# Designing a minibinder against a DksA/TraR zinc finger protein

The binder covers a mostly helical surface on a zinc finger DksA/TraR C4-type domain-containing protein from Actinomycetes. Leucines lie among polar and charged side chains there, and the footprint extends to a short stretch nearer the target's C-terminus.

Target sequence: MEERAGIPEAQRRAAADRIDAARADSERLIGSLTRLWDDVVEASAMTNIDDEHDPEGSTVAFERAQLRDALKQARADLDDLDRAAERVRTGDYWVCERCGGPVPAERLDARPTARTCVACAEKTKG

The 67-residue minibinder meets this surface mainly through its second and third helices.

Starting binder: MEELRKKAEEVKREAEEAEKNLPEFVKARDAIREQIFYIADKLRGSKEGRSLLLALHIFYYRFRRAF

In silico complex, binder last:
């Protein structure tokens, strides 16, 4: 009960709902990226004949690297969302882990996984 | 294909406008997401559309992290 005393229940519920929505969005993105990955792998197996630009291999390899990175980041987002849900339960969600100041609610509305205020986030580049 | 390219450019323009301030971003985010996935569904499996599809996913990933 103590960890909820400083946060209105409506605010906590809204944060949990946004995290749930962000999880669903990340899962949908992973599904779409996975299907795209399958297409690119199929294209790699079929490389050559109709492409007059640079060697098909270098273009496809670049696309695979971008997809691998995007998939890795999307899966990491799911882990981050689980940790964000934990922070909502403990009350740490609105506290910057770097400086201890507030993380603006508006920032968390847009980016539910944020752990730092804007100023601290600028230092880490993100 | 030309129609989907034009729609993708329109969605990108809307997204870039929404990125200018937080209230507009929050209001537009869901609609932009649905438009991007609609275009992605229409491009799926197309060799010609693969580059656009990849660019849209990279754009969307960056867009949703704008704030």
């Amino acid at each position: 009960m103590e960890e909820r005393a400083g946060i209105p229940e409506a605010q906590r519920r809204a944060a949990a709902d946004r995290i749930d929505a962000a999880r669903a969005d990340s899962e949908r993105l992973i599904g779409s990226l996975t299907r795209l990955w399958d297409d690119v792998v199929e294209a790699s197996a079929m490389t050559n004949i109709d492409d007059e630009h640079d060697p098909e291999g270098s273009t496809v390899a670049f696309e695979r690297a971008q997809l691998r990175d995007a998939l890795k980041q999307a899966r990491a987002d799911l882990d981050d969302l689980d940790r964000a849900a934990e922070r909502v339960r403990t009350g740490d969600y609105w506290v910057c882990e770097r400086c201890g100041g507030p993380v603006p609610a508006e920032r968390l509305d847009a980016r539910p996984t944020a752990r730092t205020c804007v100023a601290c986030a600028e230092k880490t580049k993100g | 294909m030309e129609e989907l390219r034009k729609k993708a450019e329109e969605v990108k323009r809307e997204a870039e406008e929404a990125e200018k301030n937080l209230p507009e971003f929050v209001k537009a985010r869901d609609a932009i997401r649905e438009q991007i996935f609609y275009i992605a569904d229409k491009l799926r499996g197309s060799k010609e559309g693969r580059s656009l599809l990849l660019a849209l996913h990279i754009f969307y990933y960056r867009f949703r992290r704008a704030f």

All structures and binding effects described here are computed, and none has been measured. Edits always refer to binder residues, and each variant is compared with its parent, the best design up to that point.

Variant 1. The edits are Arg50Phe + Arg64Phe, and the result is a looser predicted binder than the parent. In helix 3, Arg50 forms a salt bridge with target Glu63, while Arg64 pairs with target Asp25 and Asp77 and hydrogen-bonds to Ser26. Phe50 still packs against the target, but Phe64 hardly reaches it. Neutral rings probably cannot replace the lost charge pairing.

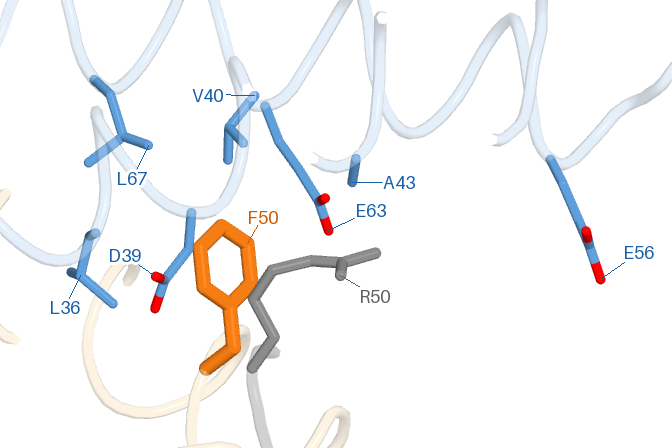
Arg50Phe near target Leu36, Val40 and Glu63, with the old side chain gray, the new one orange and target residues blue. The close-ups each come from a single predicted structure, whose polar contacts are dashed; the text counts only contacts that most of the models share.

Variant 2. With Lys47Arg + His57Arg + Phe67Leu, the binder is expected to bind far less tightly. In the parent, Lys47 has no steady partner, His57 sits against target Ser32 and Leu33, and the Phe67 backbone hydrogen-bonds to target Arg107. No reliable bound arrangement emerges. Arginine may suit the partly nonpolar site of His57 poorly, but no edit is isolated.

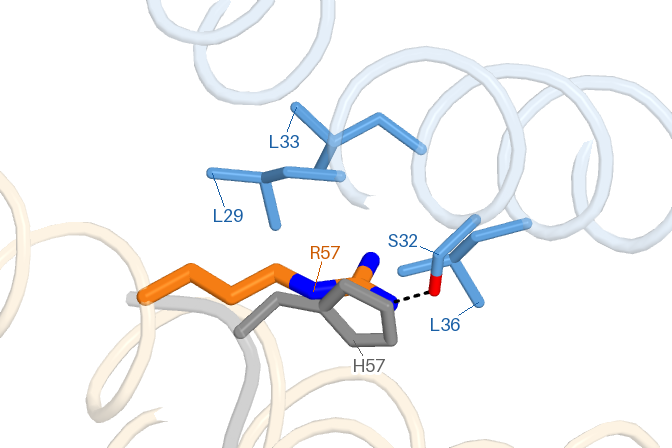
His57Arg beside target Leu29, Ser32, Leu33 and Leu36.

Variant 3. In the Lys47Leu variant, predicted binding is weaker than in the parent. Neither side chain at this helix 3 position steadily touches the target, so local contacts do not explain the result. Elsewhere, binder Glu34 loses its salt bridge to target Arg28.

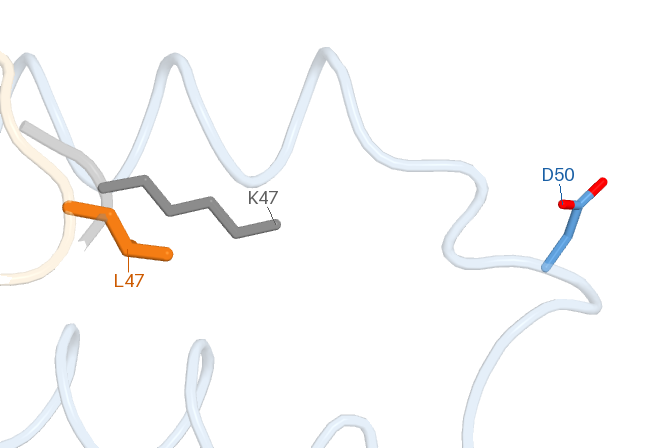
Lys47Leu shown with target Asp50.

Variant 4. Here the edit is Arg50Val, which gives a looser binder in the model. Valine rests against target Leu36 and Asp39, giving up arginine's contact with Val40 and its salt bridge to Glu63. As with phenylalanine, nonpolar packing seems a poor substitute for a long, positive side chain.

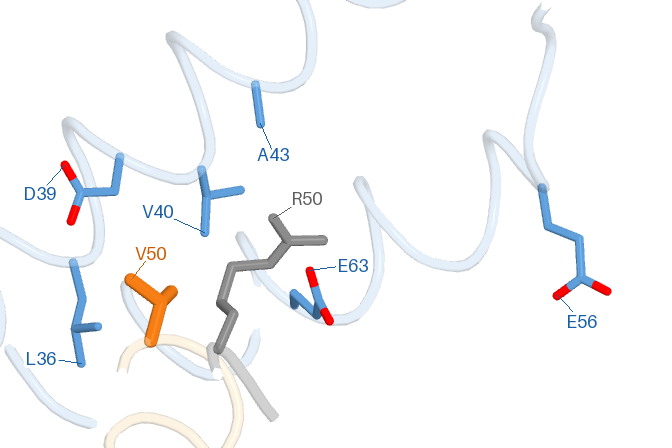
Arg50Val near target Leu36, Asp39, Val40 and Glu63.

Variant 5. With Ala40Glu + Tyr60Lys, much weaker binding is expected. Ala40 in helix 2 makes no lasting contact, whereas Tyr60 in helix 3 hydrogen-bonds to target Asp25 and lies against Leu29. The variant cannot be placed on the target with confidence. Losing the ring is a plausible cause, though the added glutamate could contribute.

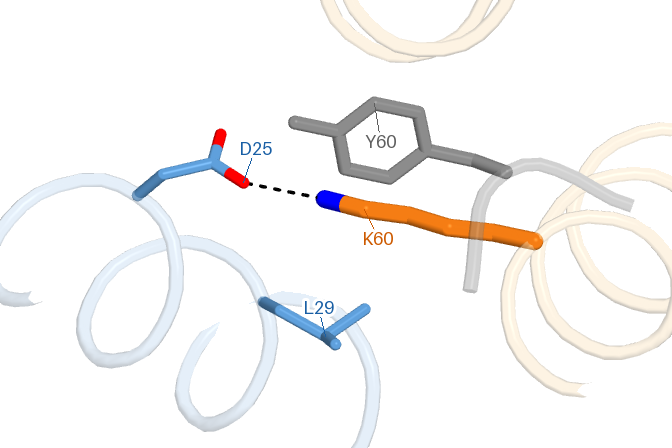
Tyr60Lys beside target Asp25 and Leu29.

Variant 6. In the Arg44Gln variant, computed binding is about as strong as in the parent. Glutamine removes a positive charge from the binder's loop near target Arg35 and hydrogen-bonds to both Arg35 and Ser32. This attractive-looking chemistry brings no clear gain, so Arg44 stays.

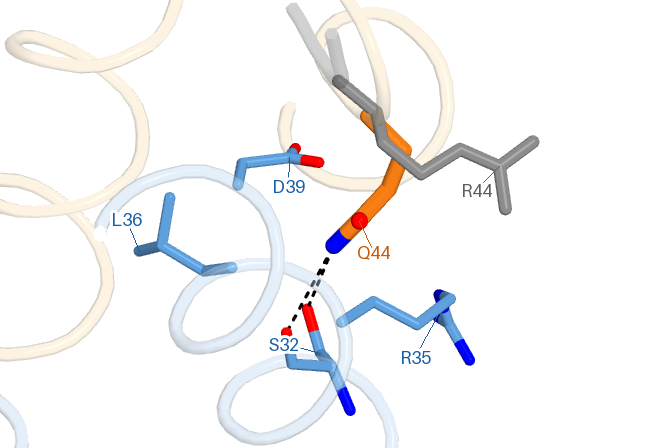
Arg44Gln near target Ser32, Arg35, Leu36 and Asp39.

Variant 7. The combination Glu34Ser + Leu53Pro + Ile58Val yields a far looser predicted binder. In the parent, Glu34 pairs with target Arg28, Leu53 leans on target Leu36, and Ile58 grazes target Gln66 and Ala70. The variant has no dependable binding geometry. Proline lacks a backbone amide hydrogen and may disrupt helix 3, although its effect is not separated from the others.

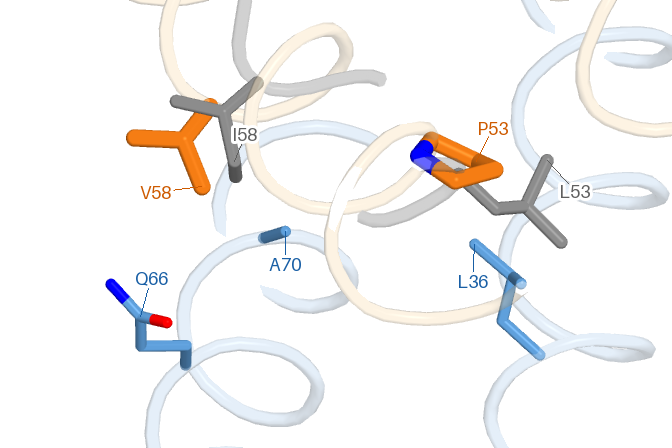
Leu53Pro + Ile58Val with target Leu36, Gln66 and Ala70.

Variant 8. With Tyr60Met, the binder is expected to hold far less tightly, and its position becomes uncertain. Methionine is hydrophobic but has neither the flat ring that covers target Leu29 nor the hydroxyl that bonds to target Asp25. This single edit suggests that one or both features matter greatly.

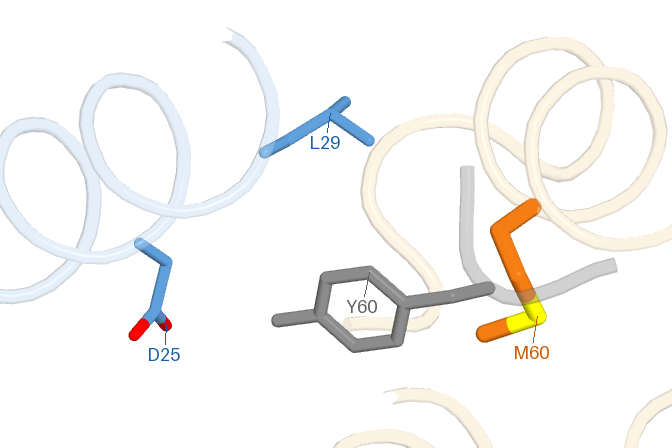
Tyr60Met beside target Asp25 and Leu29.

Variant 9. In the Val26Leu + Phe37Tyr variant, modelled binding is stronger than in the parent. Val26 only brushes target Asp109, while the longer leucine settles against Asp109 and Ala110. Tyr37 retains phenylalanine's contact with target Arg28 and trades packing on Leu29 and Ser32 for a hydrogen bond to the Leu29 backbone. Either helix 2 edit could supply the gain, and both carry forward.

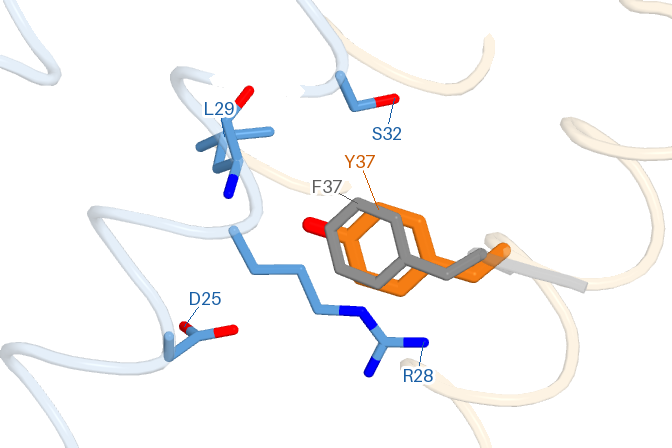
Phe37Tyr among target Asp25, Arg28, Leu29 and Ser32.

Variant 10. Next comes His57Leu, and the resulting binder is predicted to be tighter than its parent. Leucine gives up histidine's hydrogen bond to target Ser32 and its contact with Leu36, but packs against Leu29, Ser32 and Leu33. This leucine-rich patch probably favors a side chain that sheds water easily on burial. The edit is kept.

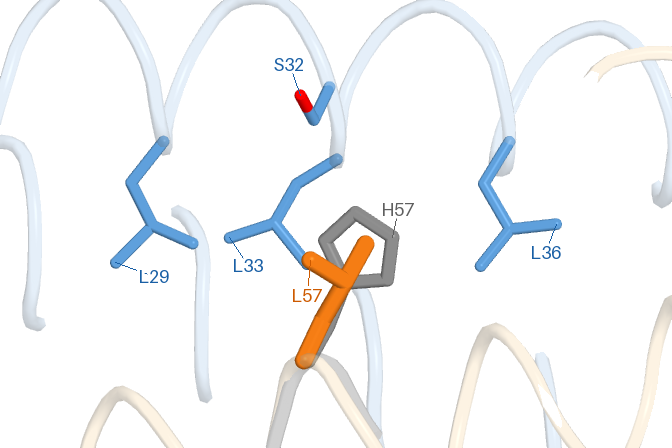
His57Leu beside target Leu29, Ser32, Leu33 and Leu36.

Variant 11. With Phe25Ser + Arg50Gln + Leu53Ile, binding is expected to be much looser. Ser25 loses the ring's contact with target Ala110, and nearby binder Leu22 and Leu26 lose contacts too. Gln50 exchanges target Val40 for Asp39, while Ile53 still meets target Leu36. The loosening of helix 2 may matter most, but that remains an inference.

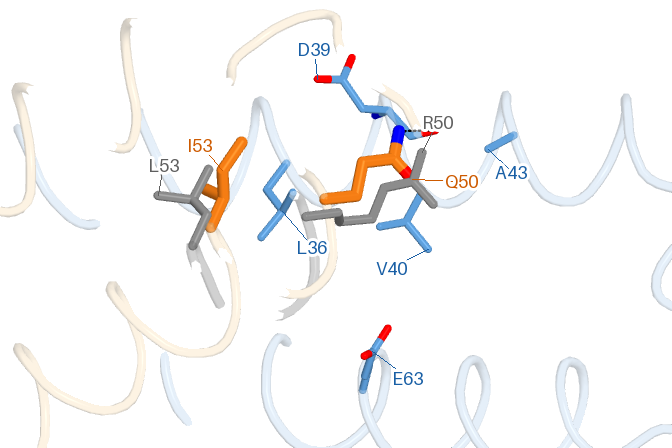
Arg50Gln + Leu53Ile near target Leu36, Asp39 and Val40.

Variant 12. In the Arg44Ile variant, predicted binding is far weaker than in the parent. Arginine lies against target Arg35 despite their like charges, and isoleucine gives no trustworthy complex. Since glutamine is tolerated in an earlier parent, this loop position may need a flexible, polar side chain.

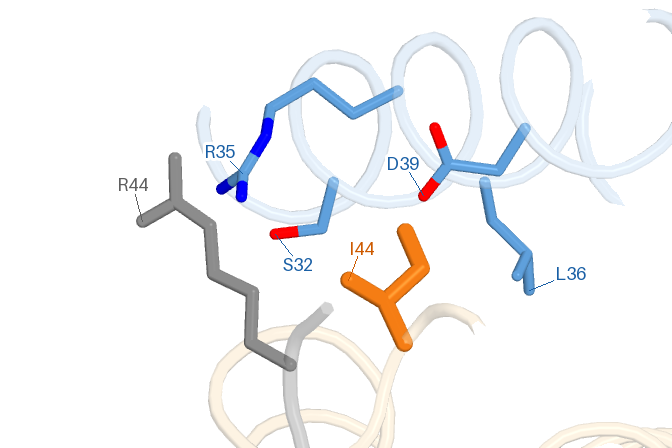
Arg44Ile near target Ser32, Arg35, Leu36 and Asp39.

Variant 13. The edit is Arg64Tyr, and the binder is computed to be far looser. Arginine forms a salt bridge with target Asp25 and a hydrogen bond with Ser26, whereas the variant finds no convincing placement. Together with the earlier phenylalanine, this suggests that an aromatic ring cannot stand in for positive charge here.

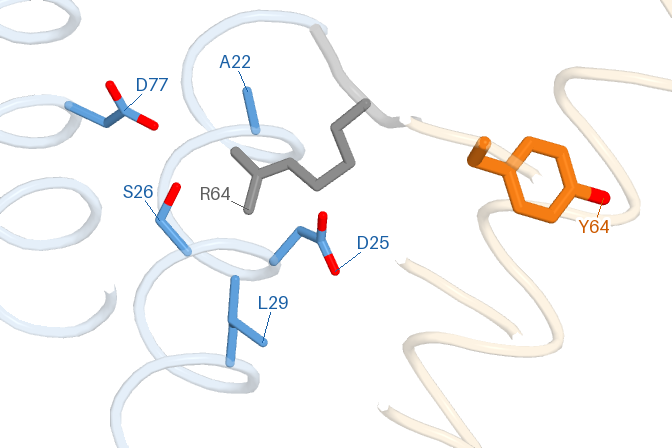
Arg64Tyr, laid onto the parent's pose, near target Asp25, Ser26 and Asp77.

Variant 14. With Glu34Phe + Arg50Tyr, the binder is expected to bind much less tightly. The edits remove the salt-bridge partner of target Arg28 and the arginine lying across target Leu36 and Val40. The complex is too uncertain to reveal new contacts, so lost charges and added bulk both remain possible causes.

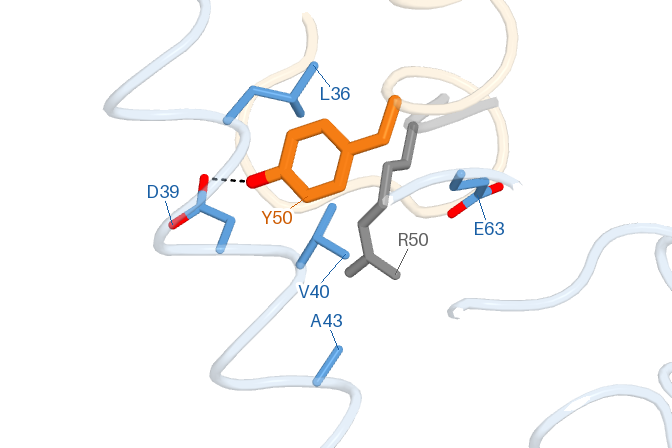
Arg50Tyr near target Leu36, Val40 and Glu63.

Variant 15. In the Leu22Met + Leu53Ala + Leu57Tyr variant, modelled binding is far weaker. Met22 touches target Ala110 instead of Glu106, and Ala53 scarcely reaches target Leu36. Tyr57 keeps leucine's partners and adds Leu36. Thinner packing at position 53 or a bulky, more polar ring at 57 could be responsible.

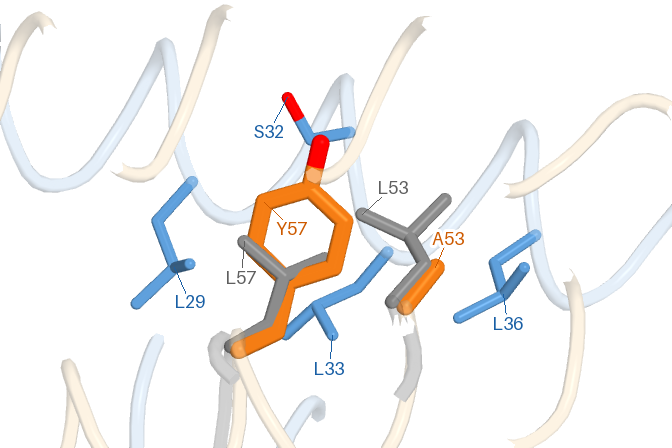
Leu53Ala + Leu57Tyr with target Leu29, Ser32, Leu33 and Leu36.

Variant 16. The edits are Leu54Ile + Tyr61Arg + Arg65His, and the result is a tighter predicted binder than the parent. Ile54 keeps target Leu36, Glu63 and Leu67 and adds Gln66. Arg61 retains tyrosine's contacts with target Leu29 and Gln73 and takes over the salt bridge to Asp77 from binder Arg65. His65 packs against target Arg111 and hydrogen-bonds to it through the binder backbone, plausibly easing repulsion. All three helix 3 edits carry forward, with their individual shares unknown.

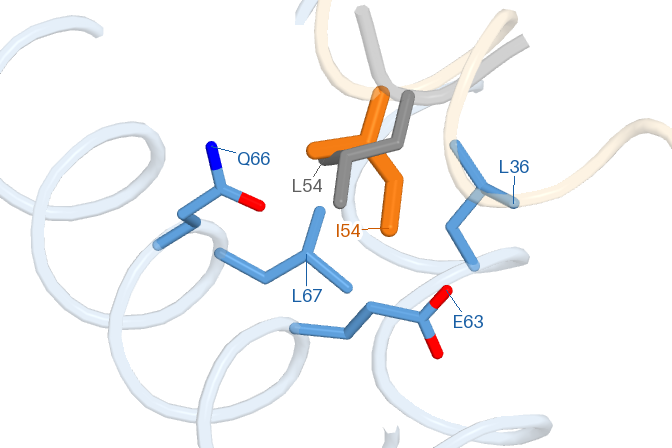
Leu54Ile among target Leu36, Glu63, Gln66 and Leu67.

The best design overall carries Val26Leu + Phe37Tyr + Leu54Ile + His57Leu + Tyr61Arg + Arg65His. It is predicted to bind far better than the starting binder, with a confidently modelled interface.

Final binder: MEELRKKAEEVKREAEEAEKNLPEFLKARDAIREQIYYIADKLRGSKEGRSLLIALLIFYRRFRHAF

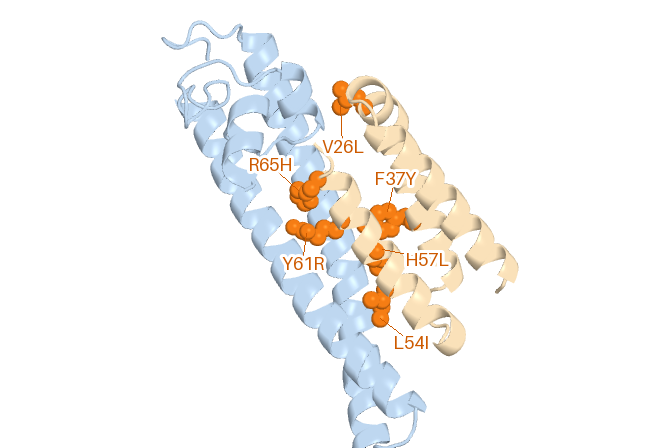
The whole final complex, with the target pale blue, the binder pale orange and side chains that differ from the start as orange spheres.

Against this target, the predictions favor an aliphatic center, with binder Leu53, Ile54 and Leu57 covering target Leu29, Leu33, Leu36 and Leu67. Around it they favor matched polar groups: Tyr60 and Arg64 at target Asp25, Arg50 at target Glu63, and a polar residue at binder position 44.

Support is less direct, coming from combined edits, for hydrophobic Phe25 and Leu26 on target Ala110, Glu34 and Tyr37 by target Arg28, Arg61 at target Asp77, and His65 beside target Arg111. The predictions argue against replacing Tyr60, exchanging binder Arg44, Arg50 or Arg64 for nonpolar or aromatic residues and, more tentatively, placing proline within helix 3.